# Mutations at the interface of a minibinder with a cupin protein

## The starting design

The starting design was a helical, 63-residue minibinder modelled against a cupin type-2 domain-containing protein from a Marinimicrobia bacterium. All structures and outcomes described here were computational predictions, not laboratory measurements.

Target sequence: MPGYKKTNLDLENPPNWLTFLKDKIGLSAMGLTVTRLPAGKGYTFMHQHKEQEEVYMVINGNGIIHIDGEDIPISKGDFINVYPQSKRALKADEDSDLIFICAGAIKSNKYSNKQSSRALIDDGIPDFDNLPPWYRGSEKIMELNKRLKNERKEKKKK

Starting binder sequence: EEDDAELSEEGQEDLASLENMAKEYKKSSDDDGWSVEVLQFFQAFLADYGSDSIWKRLIRLLR

The predicted pose of the binder on its target:
Amino acid sequence: MPGYKKTNLDLENPPNWLTFLKDKIGLSAMGLTVTRLPAGKGYTFMHQHKEQEEVYMVINGNGIIHIDGEDIPISKGDFINVYPQSKRALKADEDSDLIFICAGAIKSNKYSNKQSSRALIDDGIPDFDNLPPWYRGSEKIMELNKRLKNERKEKKKK
Amino acid sequence: EEDDAELSEEGQEDLASLENMAKEYKKSSDDDGWSVEVLQFFQAFLADYGSDSIWKRLIRLLR
């Protein structure tokens, strides 16, 4: 069995949305994703993590990361460490896609054996009622998040 | 159903990309639940393009 796994992803033009690297390169101790957020798109709710610390690494484009009530402009070359309890949301600028890598690990190093990279993602705690500033006051987004909250609750009952 | 025809060509391509993301997530999933990040991108798309039929279509992929 080789001591490595390798893959290639075109970071200048990755797929929109989320690409999971855990299975592609067999990660066992950390999570890694690549995200392309299309121009103008933004998270609709804040979220935090139970234990996972995350670094956001901006590969291309411009945007904002909203952390605990603060808007922080981000652009190519920025590295942002976010502690698990900090609530965060990201938005791409209206005129550029935002491409970033997110790497995550747990301080105690207790990733589950049966997981995909989703250990990085699956300890997330959504705050569906807490809208990021770009949707502040939007009844449409509040209702959209409420529909998702209810559907997620129904799935968990199974 | 026919509501999908209300999306621009760009919107239809973006929806297809989102559906591919969800399918790849399901392949690597142990069916524990929904990733917060996958949910974020469903909602980010729906914020601009949301119709009831598109919402139902996306949610169906997570079930």

The binder's third helix formed the centre of the interface, with Gln40 and Gln43 making hydrogen bonds and Val36 and Phe41 lying against largely nonpolar surfaces. On its flanks, helix 2 covered target Trp17, Leu18 and Phe20, while helix 4 met target Arg147 and Glu151. Each mutant was made from and compared with the parent, meaning the best design at that point. All mutations were in the binder.

## The central helix and its flanks

Ala47Gly weakened predicted binding. The backbone hydrogen bond from this helix 3 position to target Lys140 survived, but binder Gln40 lost its hydrogen bond to target His47, and binder Leu46 lost contact with target Leu144. The flexibility of glycine may have loosened the helix.

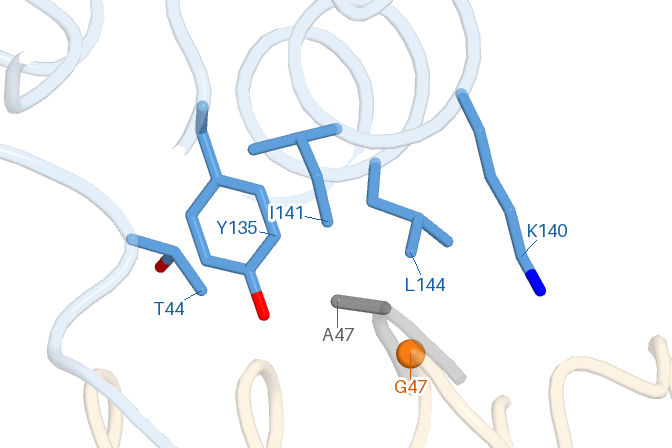
Ala47Gly beside target Tyr135, Lys140 and Leu144, with the old side chain in gray, the new one in orange and target residues in blue. In every panel, a dashed line is a polar contact in that particular model; the discussion ignores those that don't recur across predictions.

Glu37Asp+Leu62Ile caused a large predicted loss. In the parent, Glu37 of helix 3 lay near the like-charged target Glu54, and the backbone of Leu62 in helix 4 hydrogen-bonded to target Lys155. The mutant could not be placed reliably on the target, and neither mutation could be singled out as the cause.

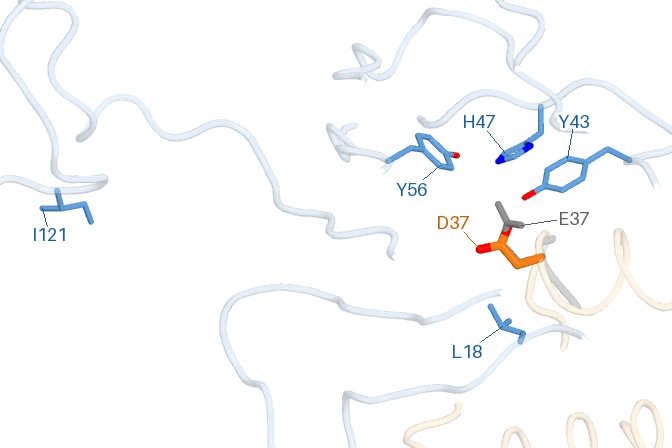
Glu37Asp with target Leu18, Tyr43 and His47.

With Tyr25Asp, predicted affinity fell. The helix 2 tyrosine had rested against target Phe20 and Arg118; aspartate kept the first contact and formed a salt bridge with the arginine. Two binder contacts with target Trp17 disappeared, as did the bond to target His47, suggesting that a charge pair did not replace the support of the aromatic ring.

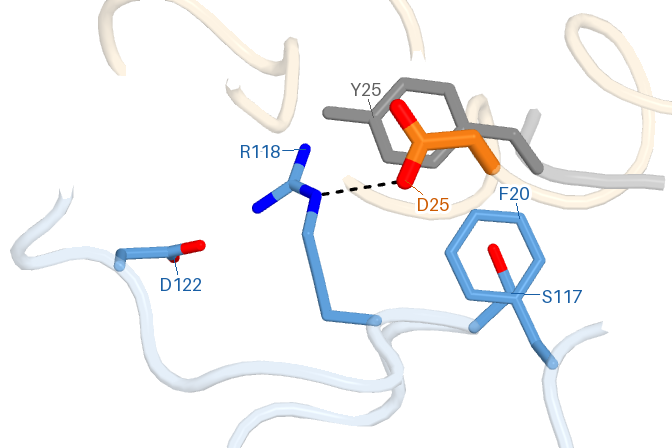
Tyr25Asp with target Phe20 and Arg118.

Glu37Gln+Ala47Tyr was predicted to be damaging. Gln37 removed the charge near target Glu54, touched target Leu18 and hydrogen-bonded to target His47, while Tyr47 added packing against target Tyr135, Lys140 and Ile141. Binder Gln40 gained a bond to target Thr44 but lost its own to His47. The added contacts thus brought no net benefit, although the effects of the two mutations could not be separated.

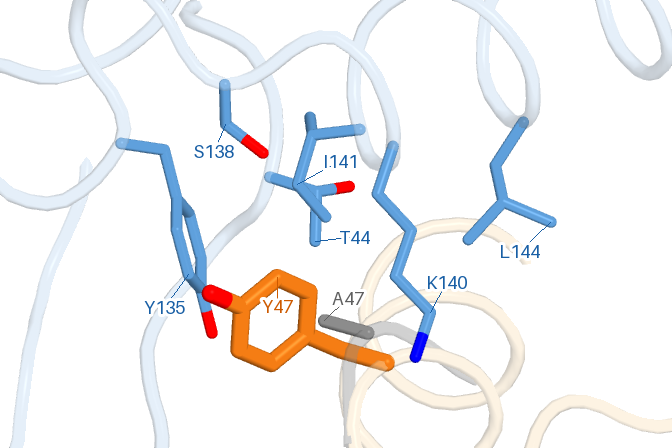
Ala47Tyr with target Tyr135, Lys140 and Ile141.

## Around target Trp17 and the binder loop

Ser17Asn lowered predicted affinity. Both residues at this helix 2 position only grazed target Asn16 and Trp17, so the local contacts offered no explanation. Farther away, binder Val38 lost contact with target Phe20, and binder Gln40 lost its bond to the backbone of target Thr44.

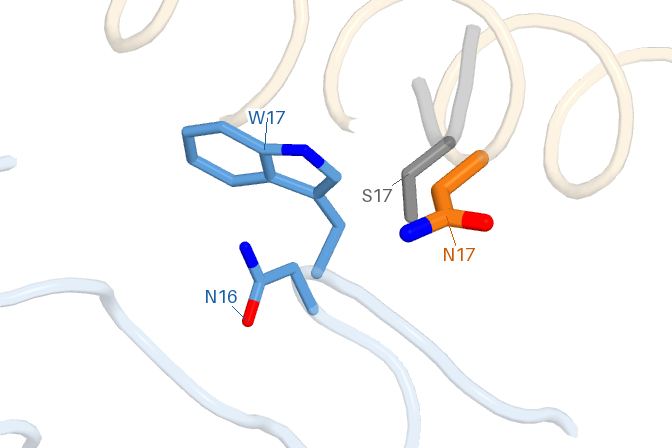
Ser17Asn with target Asn16 and Trp17.

For Leu18Tyr, also in helix 2, predicted binding was weaker. Tyrosine lay against target Trp17 as leucine had, but that tryptophan lost a hydrogen bond from binder Asp14 and packing from binder Phe45. The larger ring may have crowded its neighbours.

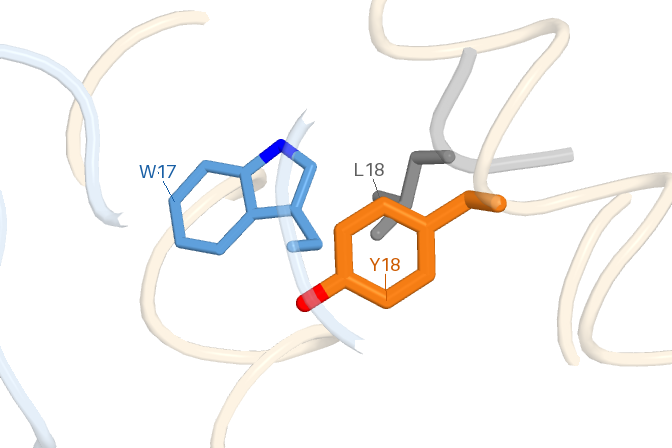
Leu18Tyr with target Trp17.

Asp30Gly was predicted to be tolerated, but was not carried forward. The loop aspartate had no stable partner on the target, and glycine merely brushed target Arg118. A few contacts elsewhere were lost without evident cost.

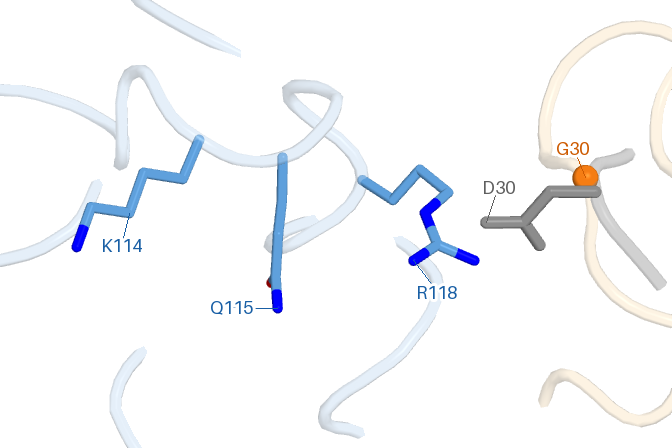
Asp30Gly with target Lys114, Gln115 and Arg118.

Phe45Ile gave a predicted loss. Isoleucine still reached target Trp17 from helix 3, but binder Leu18 no longer did, and binder Asp14 lost its bond to target Asn16. A flat ring may organise the cluster around the tryptophan better than a branched side chain.

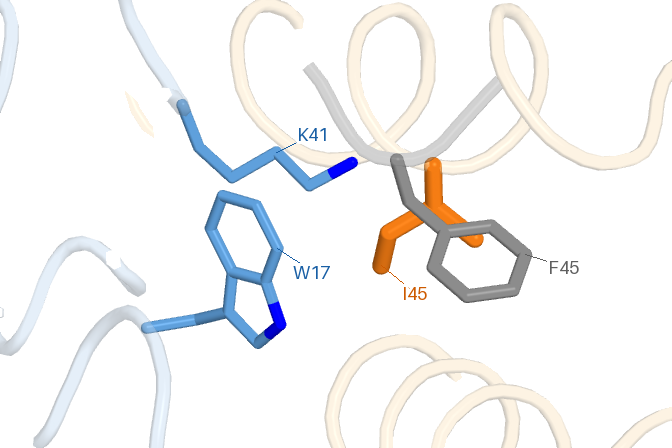
Phe45Ile with target Trp17 and Lys41.

## The face of helix 3 and the outlying loops

With Gln43Arg, predicted affinity fell sharply. Glutamine had fitted among target Thr44, Leu144 and Leu148, hydrogen-bonding to Asn145 and the Leu144 backbone. No dependable binding arrangement emerged for the mutant, possibly because this site could not accommodate a longer, charged side chain.

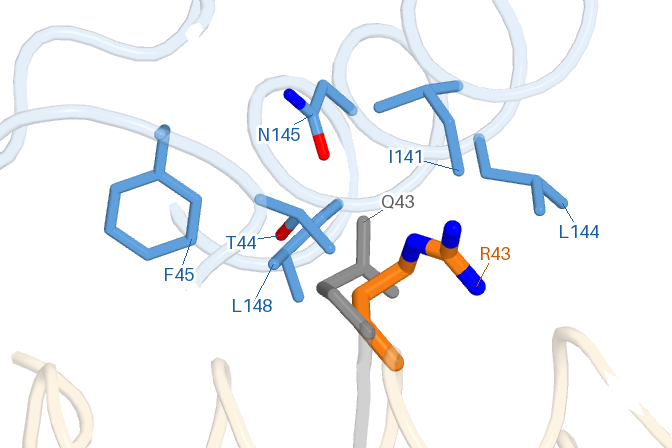
Gln43Arg with target Thr44, Leu144, Asn145 and Leu148.

Asp32Trp+Arg63Val left predicted binding about the same, and the parent was retained. Loop position 32 made only marginal contact with either side chain. Val63 gave up the arginine's salt bridge to target Glu151, suggesting that this bridge was dispensable, unless the tryptophan compensated for it.

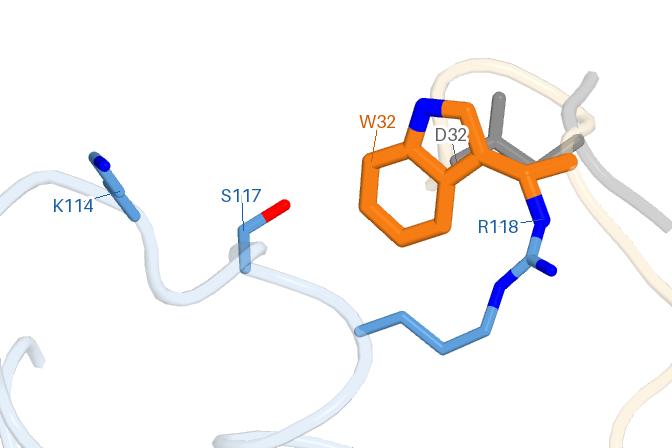
Asp32Trp with target Lys114, Ser117 and Arg118.

Phe41Pro was predicted to be damaging. Phenylalanine had occupied a pocket formed by target Trp17, Leu18, Thr35, Leu37 and Tyr43, of which proline reached only the first two. Proline probably underfilled the pocket and may also have distorted the helix, since binder Val36, Val38 and Gln40 all lost contacts.

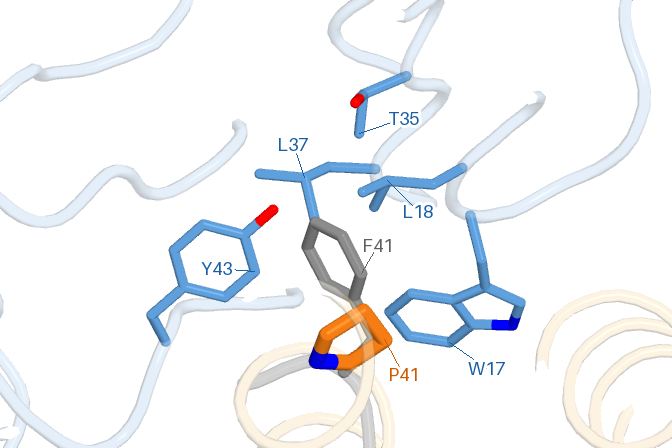
Phe41Pro with target Trp17, Leu18, Thr35, Leu37 and Tyr43.

Ala47Ser made predicted binding weaker. Serine kept the backbone bond to target Lys140 and added a hydrogen bond to target Tyr135. However, binder Gln40 lost its bond to target His47, as in the other mutants involving position 47. Alanine, which strongly favors helices, may have held this segment in a better shape.

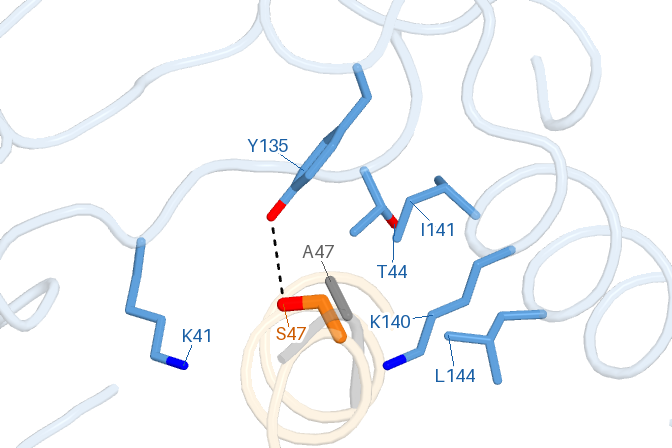
Ala47Ser with target Tyr135 and Lys140.

Leu39Ala had little effect on predicted affinity and was not kept. Alanine still contacted target Leu148, so the bulk of leucine appeared unnecessary. The bond from binder Gln40 to target His47 vanished here too, which argued against its loss alone explaining the earlier results.

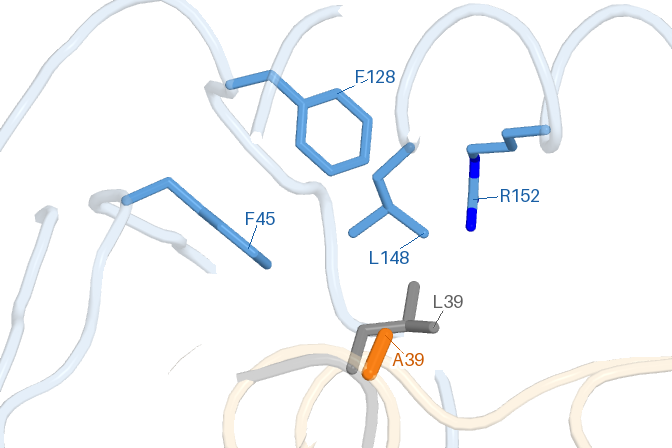
Leu39Ala with target Phe45 and Leu148.

With Gln40Trp, predicted binding was far weaker. Glutamine had lain against target Tyr43 and Phe45, hydrogen-bonding to target His47 and the backbone of Thr44 and Phe45. The mutant's position on the target was uncertain. A bulky indole probably could neither fit this site nor reproduce the bonds of the amide.

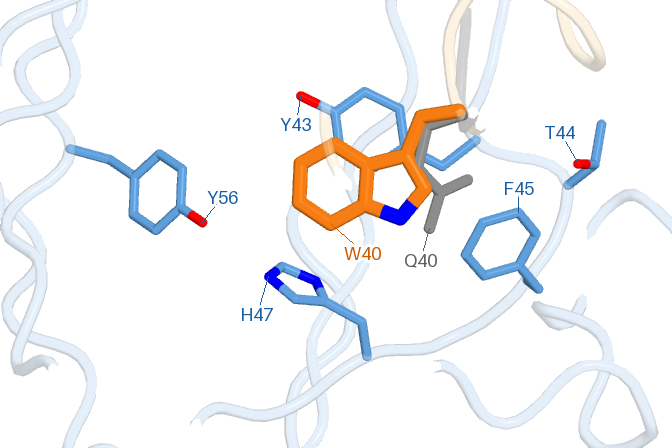
Gln40Trp with target Tyr43, Thr44, Phe45 and His47.

## The rim and the nonpolar surfaces

Ser28Ala raised predicted affinity, and this mutant became the parent. Serine had lightly touched target Asp23, Ser116 and Arg118, and alanine was similarly peripheral, near target Asp23 and Ser117. The contacts did not explain the result; indeed, a bond to target Trp17 and packing against target Phe20 were lost elsewhere. Alanine may have stabilised helix 2.

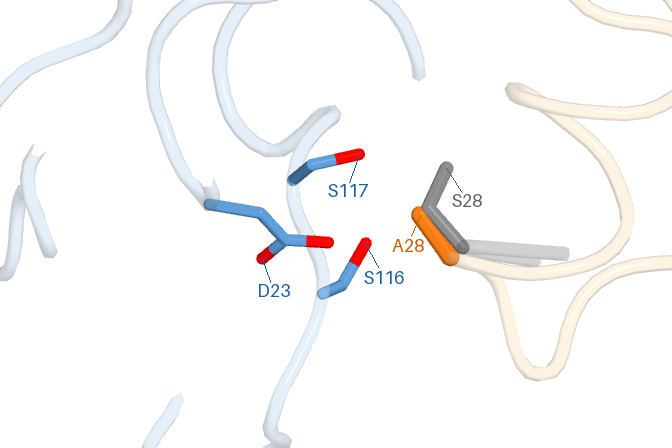
Ser28Ala with target Asp23, Ser116 and Ser117.

Leu39Met was predicted to be neutral and was not adopted. Methionine kept the contact with target Leu148 and extended to Phe128 and Arg152, while binder Tyr25 disengaged from target Arg118. Neither shortening nor lengthening this side chain had made much difference.

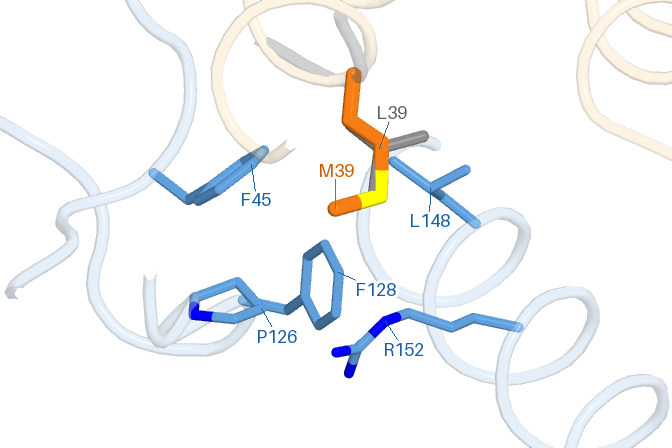
Leu39Met with target Phe128, Leu148 and Arg152.

Asp14Glu+Trp55Phe produced a predicted gain, and both mutations joined Ser28Ala in the parent. In helix 2, Glu14 gave up the hydrogen bond to target Asn16 and kept a backbone bond to target Trp17. It also packed against target Trp17 and Pro38 and formed a salt bridge with target Lys41. In helix 4, Phe55 retained contact with target Arg147 and Glu151 and added Leu148. The longer reach of glutamate, the fit of the smaller ring, or both could have been responsible.

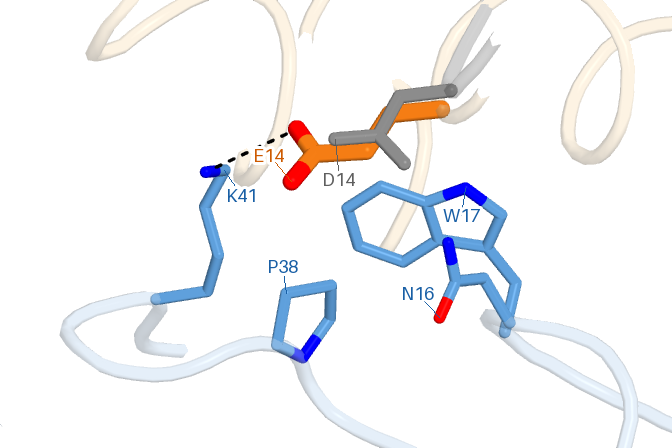
Asp14Glu with target Asn16, Trp17, Pro38 and Lys41.

Phe41Met was predicted to be advantageous and was carried forward. Methionine touched the same target residues as phenylalanine (Trp17, Leu18, Thr35, Leu37 and Tyr43), and binder Glu37 gained a hydrogen bond to target His49. Unlike proline, methionine spanned the pocket, and its flexibility may have allowed a better fit than the rigid ring.

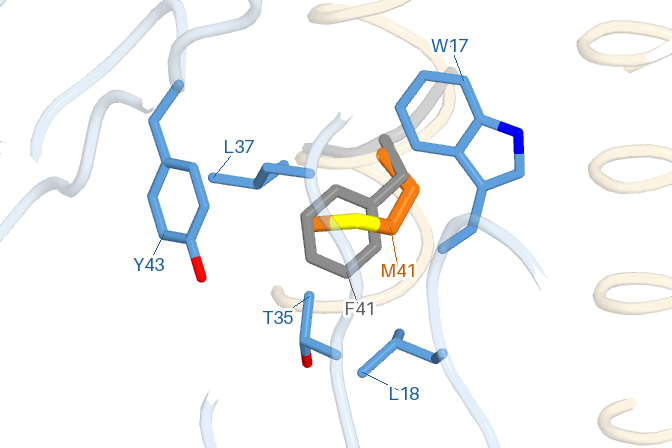
Phe41Met with target Trp17, Leu18, Thr35, Leu37 and Tyr43.

## The interface as a whole

The best design was Asp14Glu+Ser28Ala+Phe41Met+Trp55Phe. Its predicted binding was far stronger than that of the starting design, and its interface was modelled with confidence.

Final binder sequence: EEDDAELSEEGQEELASLENMAKEYKKASDDDGWSVEVLQMFQAFLADYGSDSIFKRLIRLLR

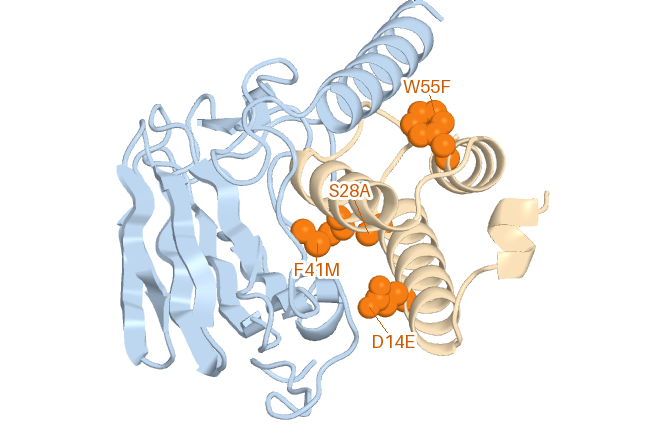
The final complex, with the target in pale blue, the binder in pale orange and side chains that differ from the start as orange spheres.

The predictions favored a central binder helix with glutamines at 40 and 43, whose amides could bond to the target backbone, together with methionine in the pocket at 41 and alanine at 47. Around target Trp17 and Phe20, they favored keeping binder Leu18, Tyr25 and Phe45. On the binder's flanks, they preferred serine at 17, alanine at 28 and, tested only as a pair, glutamate at 14 with phenylalanine at 55. Binder position 39 and the loop positions tested accepted the substitutions tried.

The predictions most strongly disfavored tryptophan at 40, arginine at 43 and the Glu37Asp+Leu62Ile pair. They also argued against proline at 41, and against trading established packing or hydrogen bonds for a new contact nearby.